Designing a minibinder for an archaeal ArsR-type protein

A binding site that mixes oily and polar side chains poses a two-part problem. Burying the oily ones frees ordered water and favors binding, but any polar group buried along with them needs a new hydrogen-bond partner. The site here is such a mixture, on a largely helical surface of an HTH arsR-type domain-containing protein from an unclassified member of Candidatus Nanohaloarchaea. Every structure and outcome below is a computer prediction, with nothing measured at the bench.

The target sequence: MRQQILETVEQNPGIHFRQVQRELGCSSTTLNHHISSLNVKERNFRGYRRFYLQDISEKMERPLAALNHNVRGIMLYQMQGGISQKELVENFDLSKSTVSSHVKVMREDGVIKEEREGRSKKLFPSESAWKALNGYASQILGGASEGFIEMWG

The starting binder: QSESEKEFKLIIDFLTEVYKIVRKAKKEGKTFEELKEEILELYKEFQKEFGDIEPLEKFMESFNNQ

The binder has 66 residues and three helices. Its first helix runs past target Y77, Q78, F92, L141 and F148, its second meets W152, and its third lies against the stretch from L141 to I149. Every target residue mentioned is numbered above 70, so lower numbers always belong to the binder. Each mutant is made from the current lead and compared with it.

The first mutant is I12G, which removes a first-helix side chain that rests against target Y77. Predicted affinity increases. The backbone at G12 now hydrogen-bonds to Q78, while binder I11 takes up contact with Y77 and F8 reaches W130. Glycine usually costs a helix some stability, but here the missing bulk may let the helix settle closer to the target. This mutant becomes the current lead.

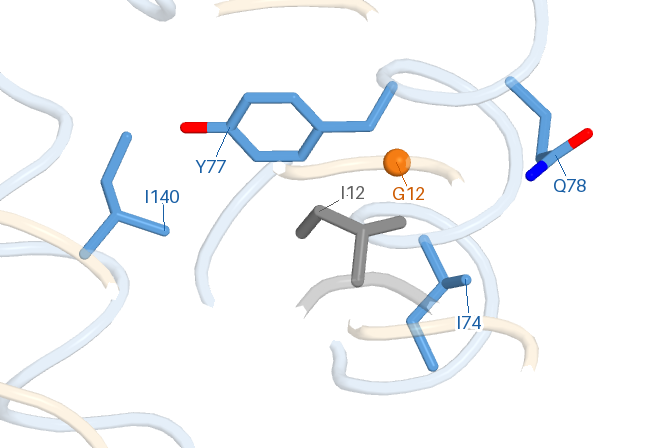
I12G near target I74, Y77 and Q78, with the old side chain in gray, the new residue in orange and target residues in blue. These views use one predicted model apiece and draw its polar contacts as dashes; the text counts only contacts that most of the models share.

Y19N replaces a first-helix ring that touches target I74, F92, F148 and M151 and hydrogen-bonds to the F92 backbone. Predicted affinity stays about the same. Asparagine keeps the F148 contact and bonds to the N91 backbone, and binder R23 switches from the backbone of D93 to that of E90. The new polar contacts may offset the lost packing, and the lead is unchanged.

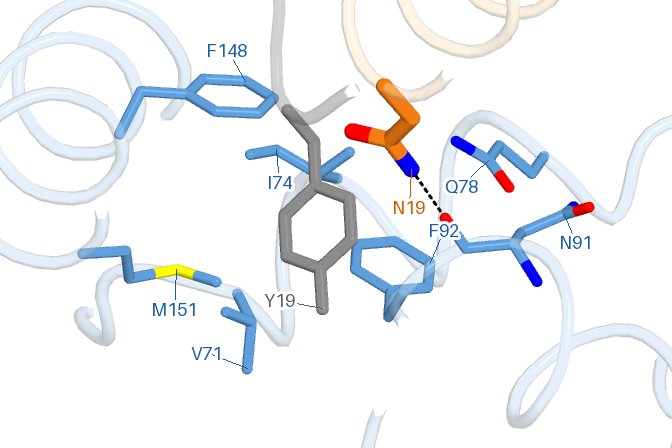
Y19N among target I74, N91, F92, F148 and M151.

Next, F8M, A25L and Q66H come together. In the first helix, F8 lies against target Y77, Q80, P125, W130 and L133, and A25 only grazes W152; Q66, at the chain's end, touches I149. The result is a large increase in predicted affinity. Methionine keeps Y77, Q80 and L133 and adds N134 and A137, leucine makes firmer contact with W152, and histidine bonds to E146 while staying on I149. A flexible chain in an uneven pocket, better cover for a tryptophan and an added hydrogen bond could each help, but their shares cannot be separated. All three enter the lead.

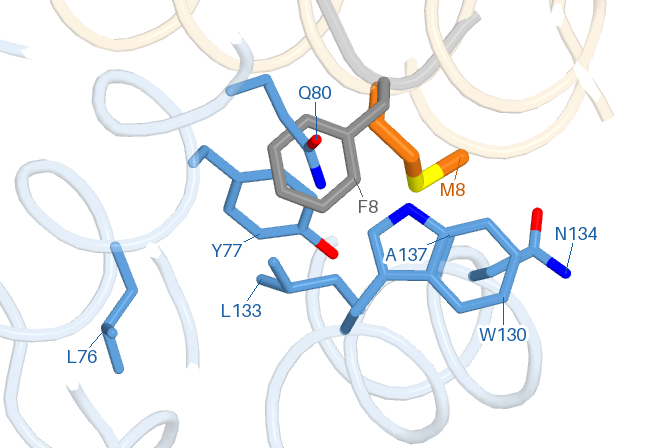
F8M beside target Y77, Q80, W130, L133, N134 and A137.

M8Q, L15Q and V18Q put glutamines along the first helix. M8 sits in the pocket around target Y77 and L133, L15 touches I74, Y77, L141 and F148, and V18 meets F148. Predicted affinity decreases sharply, and the prediction no longer places the binder reliably, so no new contacts can be described. Burying several amides against mostly nonpolar surface is probably too costly. The substitutions are dropped.

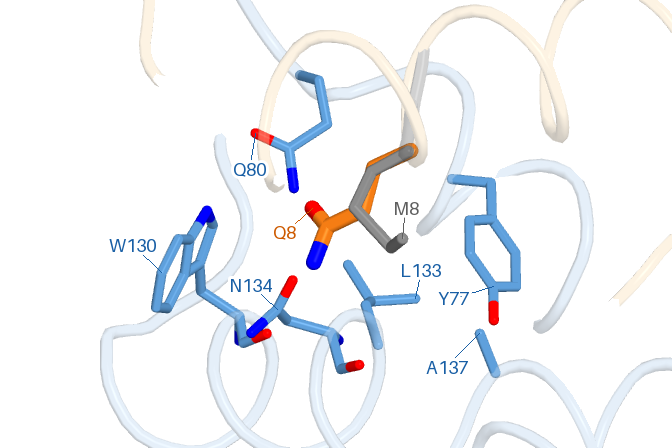
M8Q, with the mutant laid onto the earlier design's pose, near target Y77, Q80, W130 and L133.

Q1M changes the binder's first residue, which has no stable partner, and F32H changes a second-helix ring lying against target I149 and W152. There is no appreciable change in predicted affinity. Methionine just brushes Q80 and G81, and histidine keeps only a light touch on I149 and W152. Close packing at position 32 may be dispensable, though the two effects could also cancel. Neither is kept.

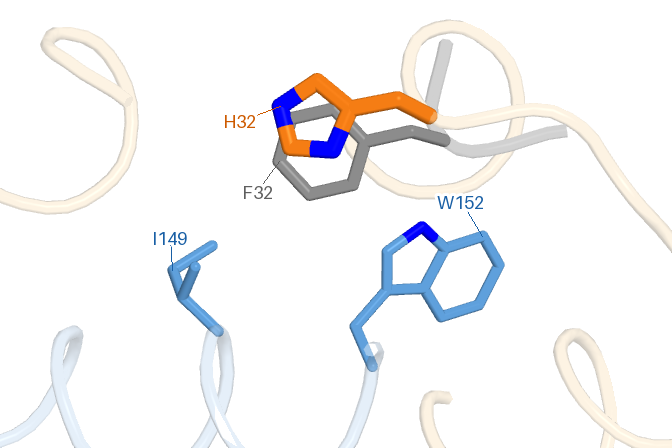
F32H next to target I149 and W152.

D13E and L25I are conservative substitutions in the first helix, where D13 hydrogen-bonds to target Q78 and L25 leans on W152. Predicted affinity decreases by a large margin. Isoleucine still contacts W152, but glutamate finds no lasting partner, and the G12 backbone also loses its bond to Q78. The longer acid may disrupt the close fit around Q78, although isoleucine's branching near the backbone could matter too. The lead keeps D13 and L25.

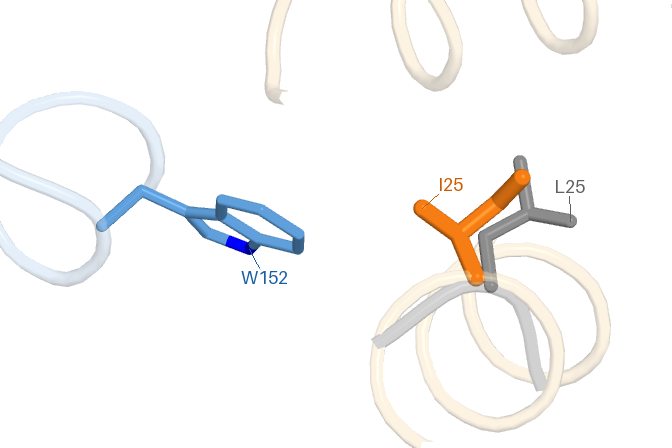
L25I at target W152, with the old binder laid onto the new pose.

T31A trims a loop residue that only skims target W152. Predicted affinity holds steady. Alanine makes the same marginal contact, suggesting that the threonine hydroxyl adds little at the interface, and the lead stays as it is.

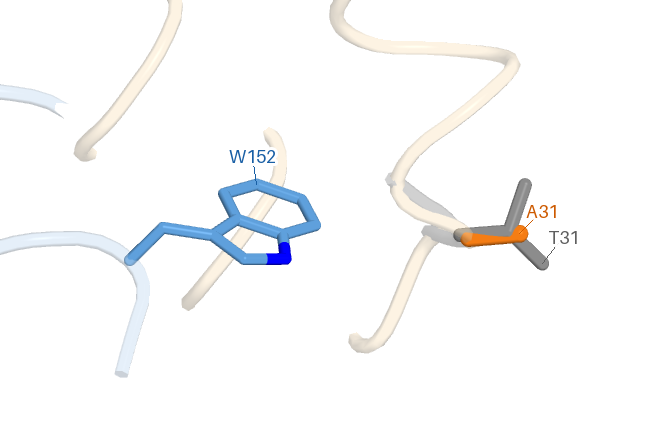
T31A beside target W152.

The next mutant pairs E3L with Y19S. E3, near the chain's start, has no regular target contact, while Y19 still sits among target I74, F92, F148 and M151. Predicted affinity increases. The L3 backbone bonds to N134, and S19 bonds to Q78 and touches N91. New hydrogen bonds also join binder Q1 to S138, the L15 backbone to Q78, and R23 to the E90 backbone. As with asparagine, a small polar residue at 19 seems able to trade ring packing for hydrogen bonding, but the gain belongs to the pair. Both substitutions are carried forward.

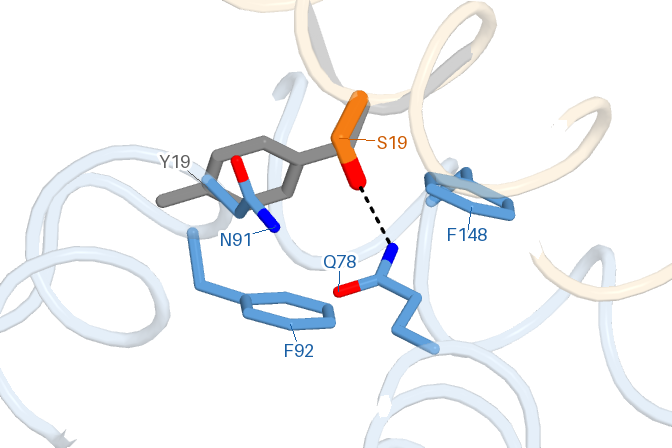
Y19S near target Q78, N91, F92 and F148, with the old binder laid onto the new pose.

R23D, F32R and P55A alter all three helices. R23 touches target E90 and bonds to its backbone, F32 contacts I149 and W152, and P55 lies against A137, S138 and L141. A large decrease in predicted affinity follows. Aspartate puts a negative charge near target D93, arginine at 32 makes only glancing contacts, and alanine retains just A137. Charge repulsion and thinner packing are both plausible causes, and the mutant is set aside.

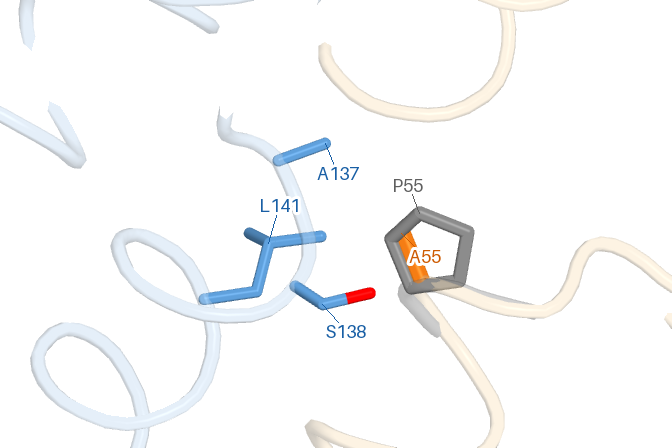
P55A near target A137, S138 and L141.

L15H, T31I and F32H involve the leucine nestled among target I74, Y77, L141 and F148, the loop threonine at the edge of W152, and the ring on I149 and W152. Predicted affinity decreases steeply. H15 loses Y77 and F148, I31 remains marginal, and H32 gives up I149 but hydrogen-bonds to W152. Since F32H and another substitution at 31 were tolerated earlier, the likeliest cause is a polar ring in the oily pocket at 15. None of the three is retained.

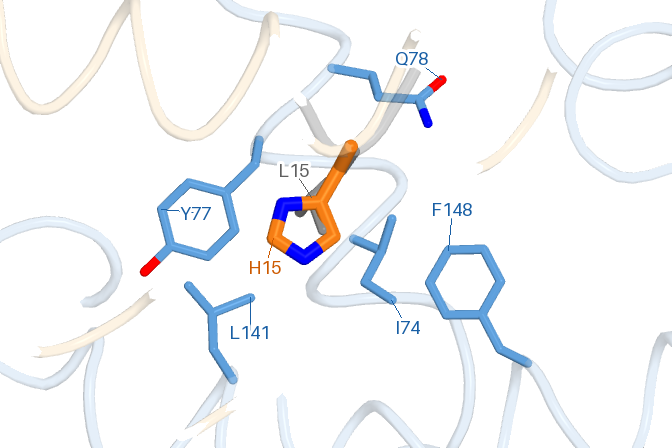
L15H among target I74, Y77, Q78, L141 and F148.

Q1S shortens the opening residue, which in this lead touches target G135 and bonds to S138. Predicted affinity is essentially unchanged. Serine holds neither contact, which suggests that interactions at this probably mobile chain end are worth little. The lead keeps Q1.

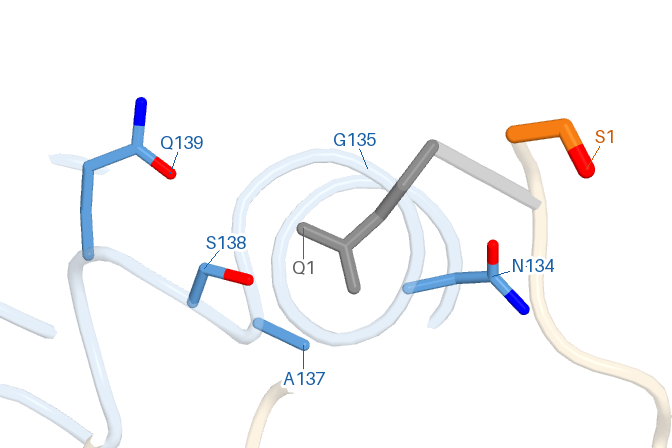
Q1S near target N134, G135 and S138.

M8L and R23K each keep the character of a first-helix residue. M8 now contacts target Y77, Q80, W130, L133 and N134, and R23 rests against E90 and bonds to its backbone. Predicted affinity decreases. Leucine reaches only W130 and N134, while lysine keeps the hydrogen bond but loses the packing. Either loss could be responsible, and both substitutions are discarded.

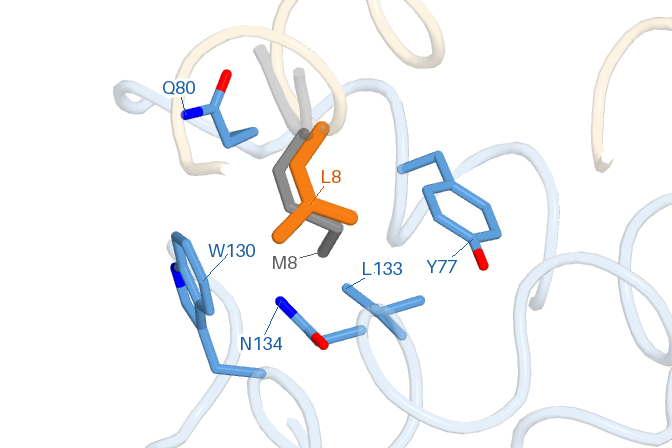
M8L beside target Y77, Q80, W130, L133 and N134.

Another mutant combines M8L and R23K with S19K, so it also replaces the serine that bonds to target Q78 and touches N91. The decrease in predicted affinity is large this time. K19 lies against F148 and M151, K23 moves from E90 to M151, and neither S19's bond to Q78 nor that of the L15 backbone survives. Leucine at 8 now makes the contacts methionine did, so its fit depends on context. S19K is the only difference from the previous mutant, and it probably adds to the damage by trading hydrogen bonds for a charge near nonpolar surface. The lead stands.

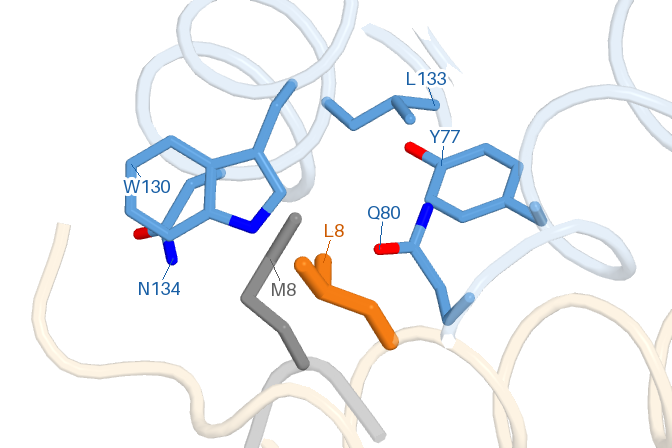
M8L in the mutant that also carries S19K and R23K, with target Y77, Q80, W130, L133 and N134.

K9H replaces a first-helix lysine that touches target G81. Predicted affinity remains level. Histidine contacts Q80 instead, and the M8 backbone gains a bond to Q80. This looks like an even exchange at the rim of the site, and it is not adopted.

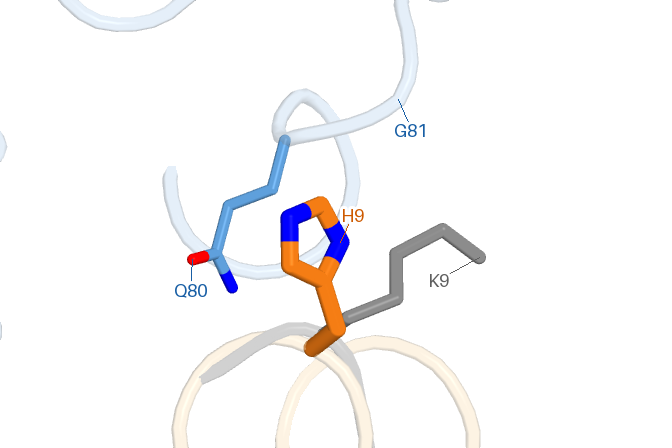
K9H next to target Q80 and G81.

L3F, L15S and L56R form the next mutant. L3 bonds to target N134 through its backbone, L15 fills the pocket of I74, Y77, L141 and F148, and L56 in the third helix only brushes L141. Predicted affinity decreases greatly. Phenylalanine adds packing with N134 and A137, arginine finds no stable partner, and S15 keeps only the backbone bond to Q78. The emptied pocket is the most obvious explanation, though a charge at 56 could also unsettle the binder's fold. All three are left behind.

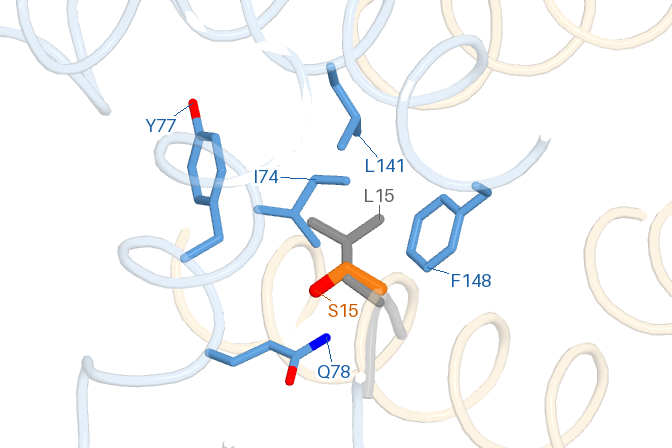
L15S among target I74, Y77, Q78, L141 and F148.

M8F, I11V and L15F resize nonpolar residues along the first helix. M8 occupies the pocket by target Y77 and W130, I11 spans Y77 and L141, and L15 sits between I74, Y77, L141 and F148. Predicted affinity shows a large decrease. F8 gains L76 and P125 but loses N134, V11 loses L141, and F15 adds A144. In the third helix, P55 loses S138 and F63 loses S145. The rings may push the binder out of its best fit, but the contacts alone do not explain so large a drop. The lead is unchanged.

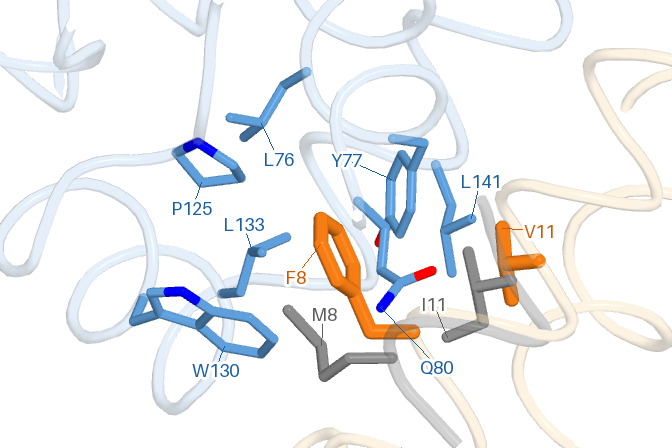
M8F and I11V near target Y77, Q80, W130, L133 and L141.

T16H enlarges a first-helix residue in faint contact with target Q78 and N91. Predicted affinity comes out much the same. Histidine hydrogen-bonds to N91, perhaps merely replacing a bond to water, and the substitution is not kept.

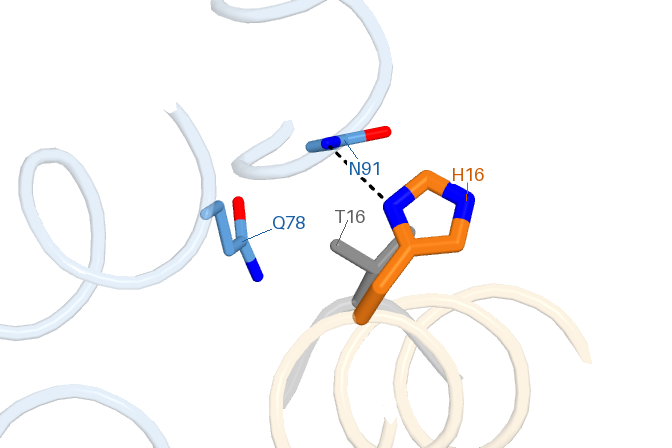
T16H beside target Q78 and N91.

The best design overall carries E3L, F8M, I12G, Y19S, A25L and Q66H. Its predicted affinity is far higher than the starting binder's, and its interface is modelled with confidence.

Its sequence: QSLSEKEMKLIGDFLTEVSKIVRKLKKEGKTFEELKEEILELYKEFQKEFGDIEPLEKFMESFNNH

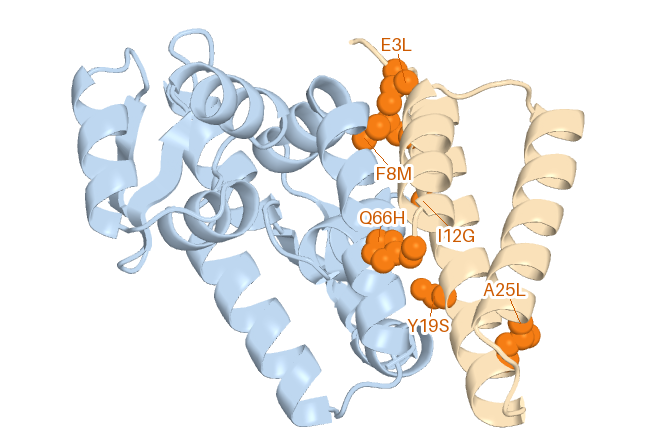
The final complex, with the target in pale blue, the binder in pale orange and the side chains that differ from the start as orange spheres.

The predictions favor a nonpolar stripe along the binder's first helix: methionine at 8 by target Y77 and W130, isoleucine at 11 and leucine at 15 against Y77 and L141, and valines at 18 and 22 on F148. Every mutant that replaces L15 has much lower predicted affinity, although each carries other substitutions too. Binder L25, K26, F32 and L35 surround target W152. P55, F59, S62, F63 and H66 follow the target helix from A137 to I149, with hydrogen bonds to S145 and E146.

Along the polar edge formed by target Q78, E90 and N91, the predictions favor glycine at 12, a small hydrogen-bonding residue such as serine at 19, and arginine at 23. Positions 1, 9, 16 and 31 accept the single substitutions tried with little effect. The changes to avoid, judging mostly from combined substitutions, are polar groups in the nonpolar stripe, extra bulk at 15, lysine at 19 and an acid at 23 near target D93.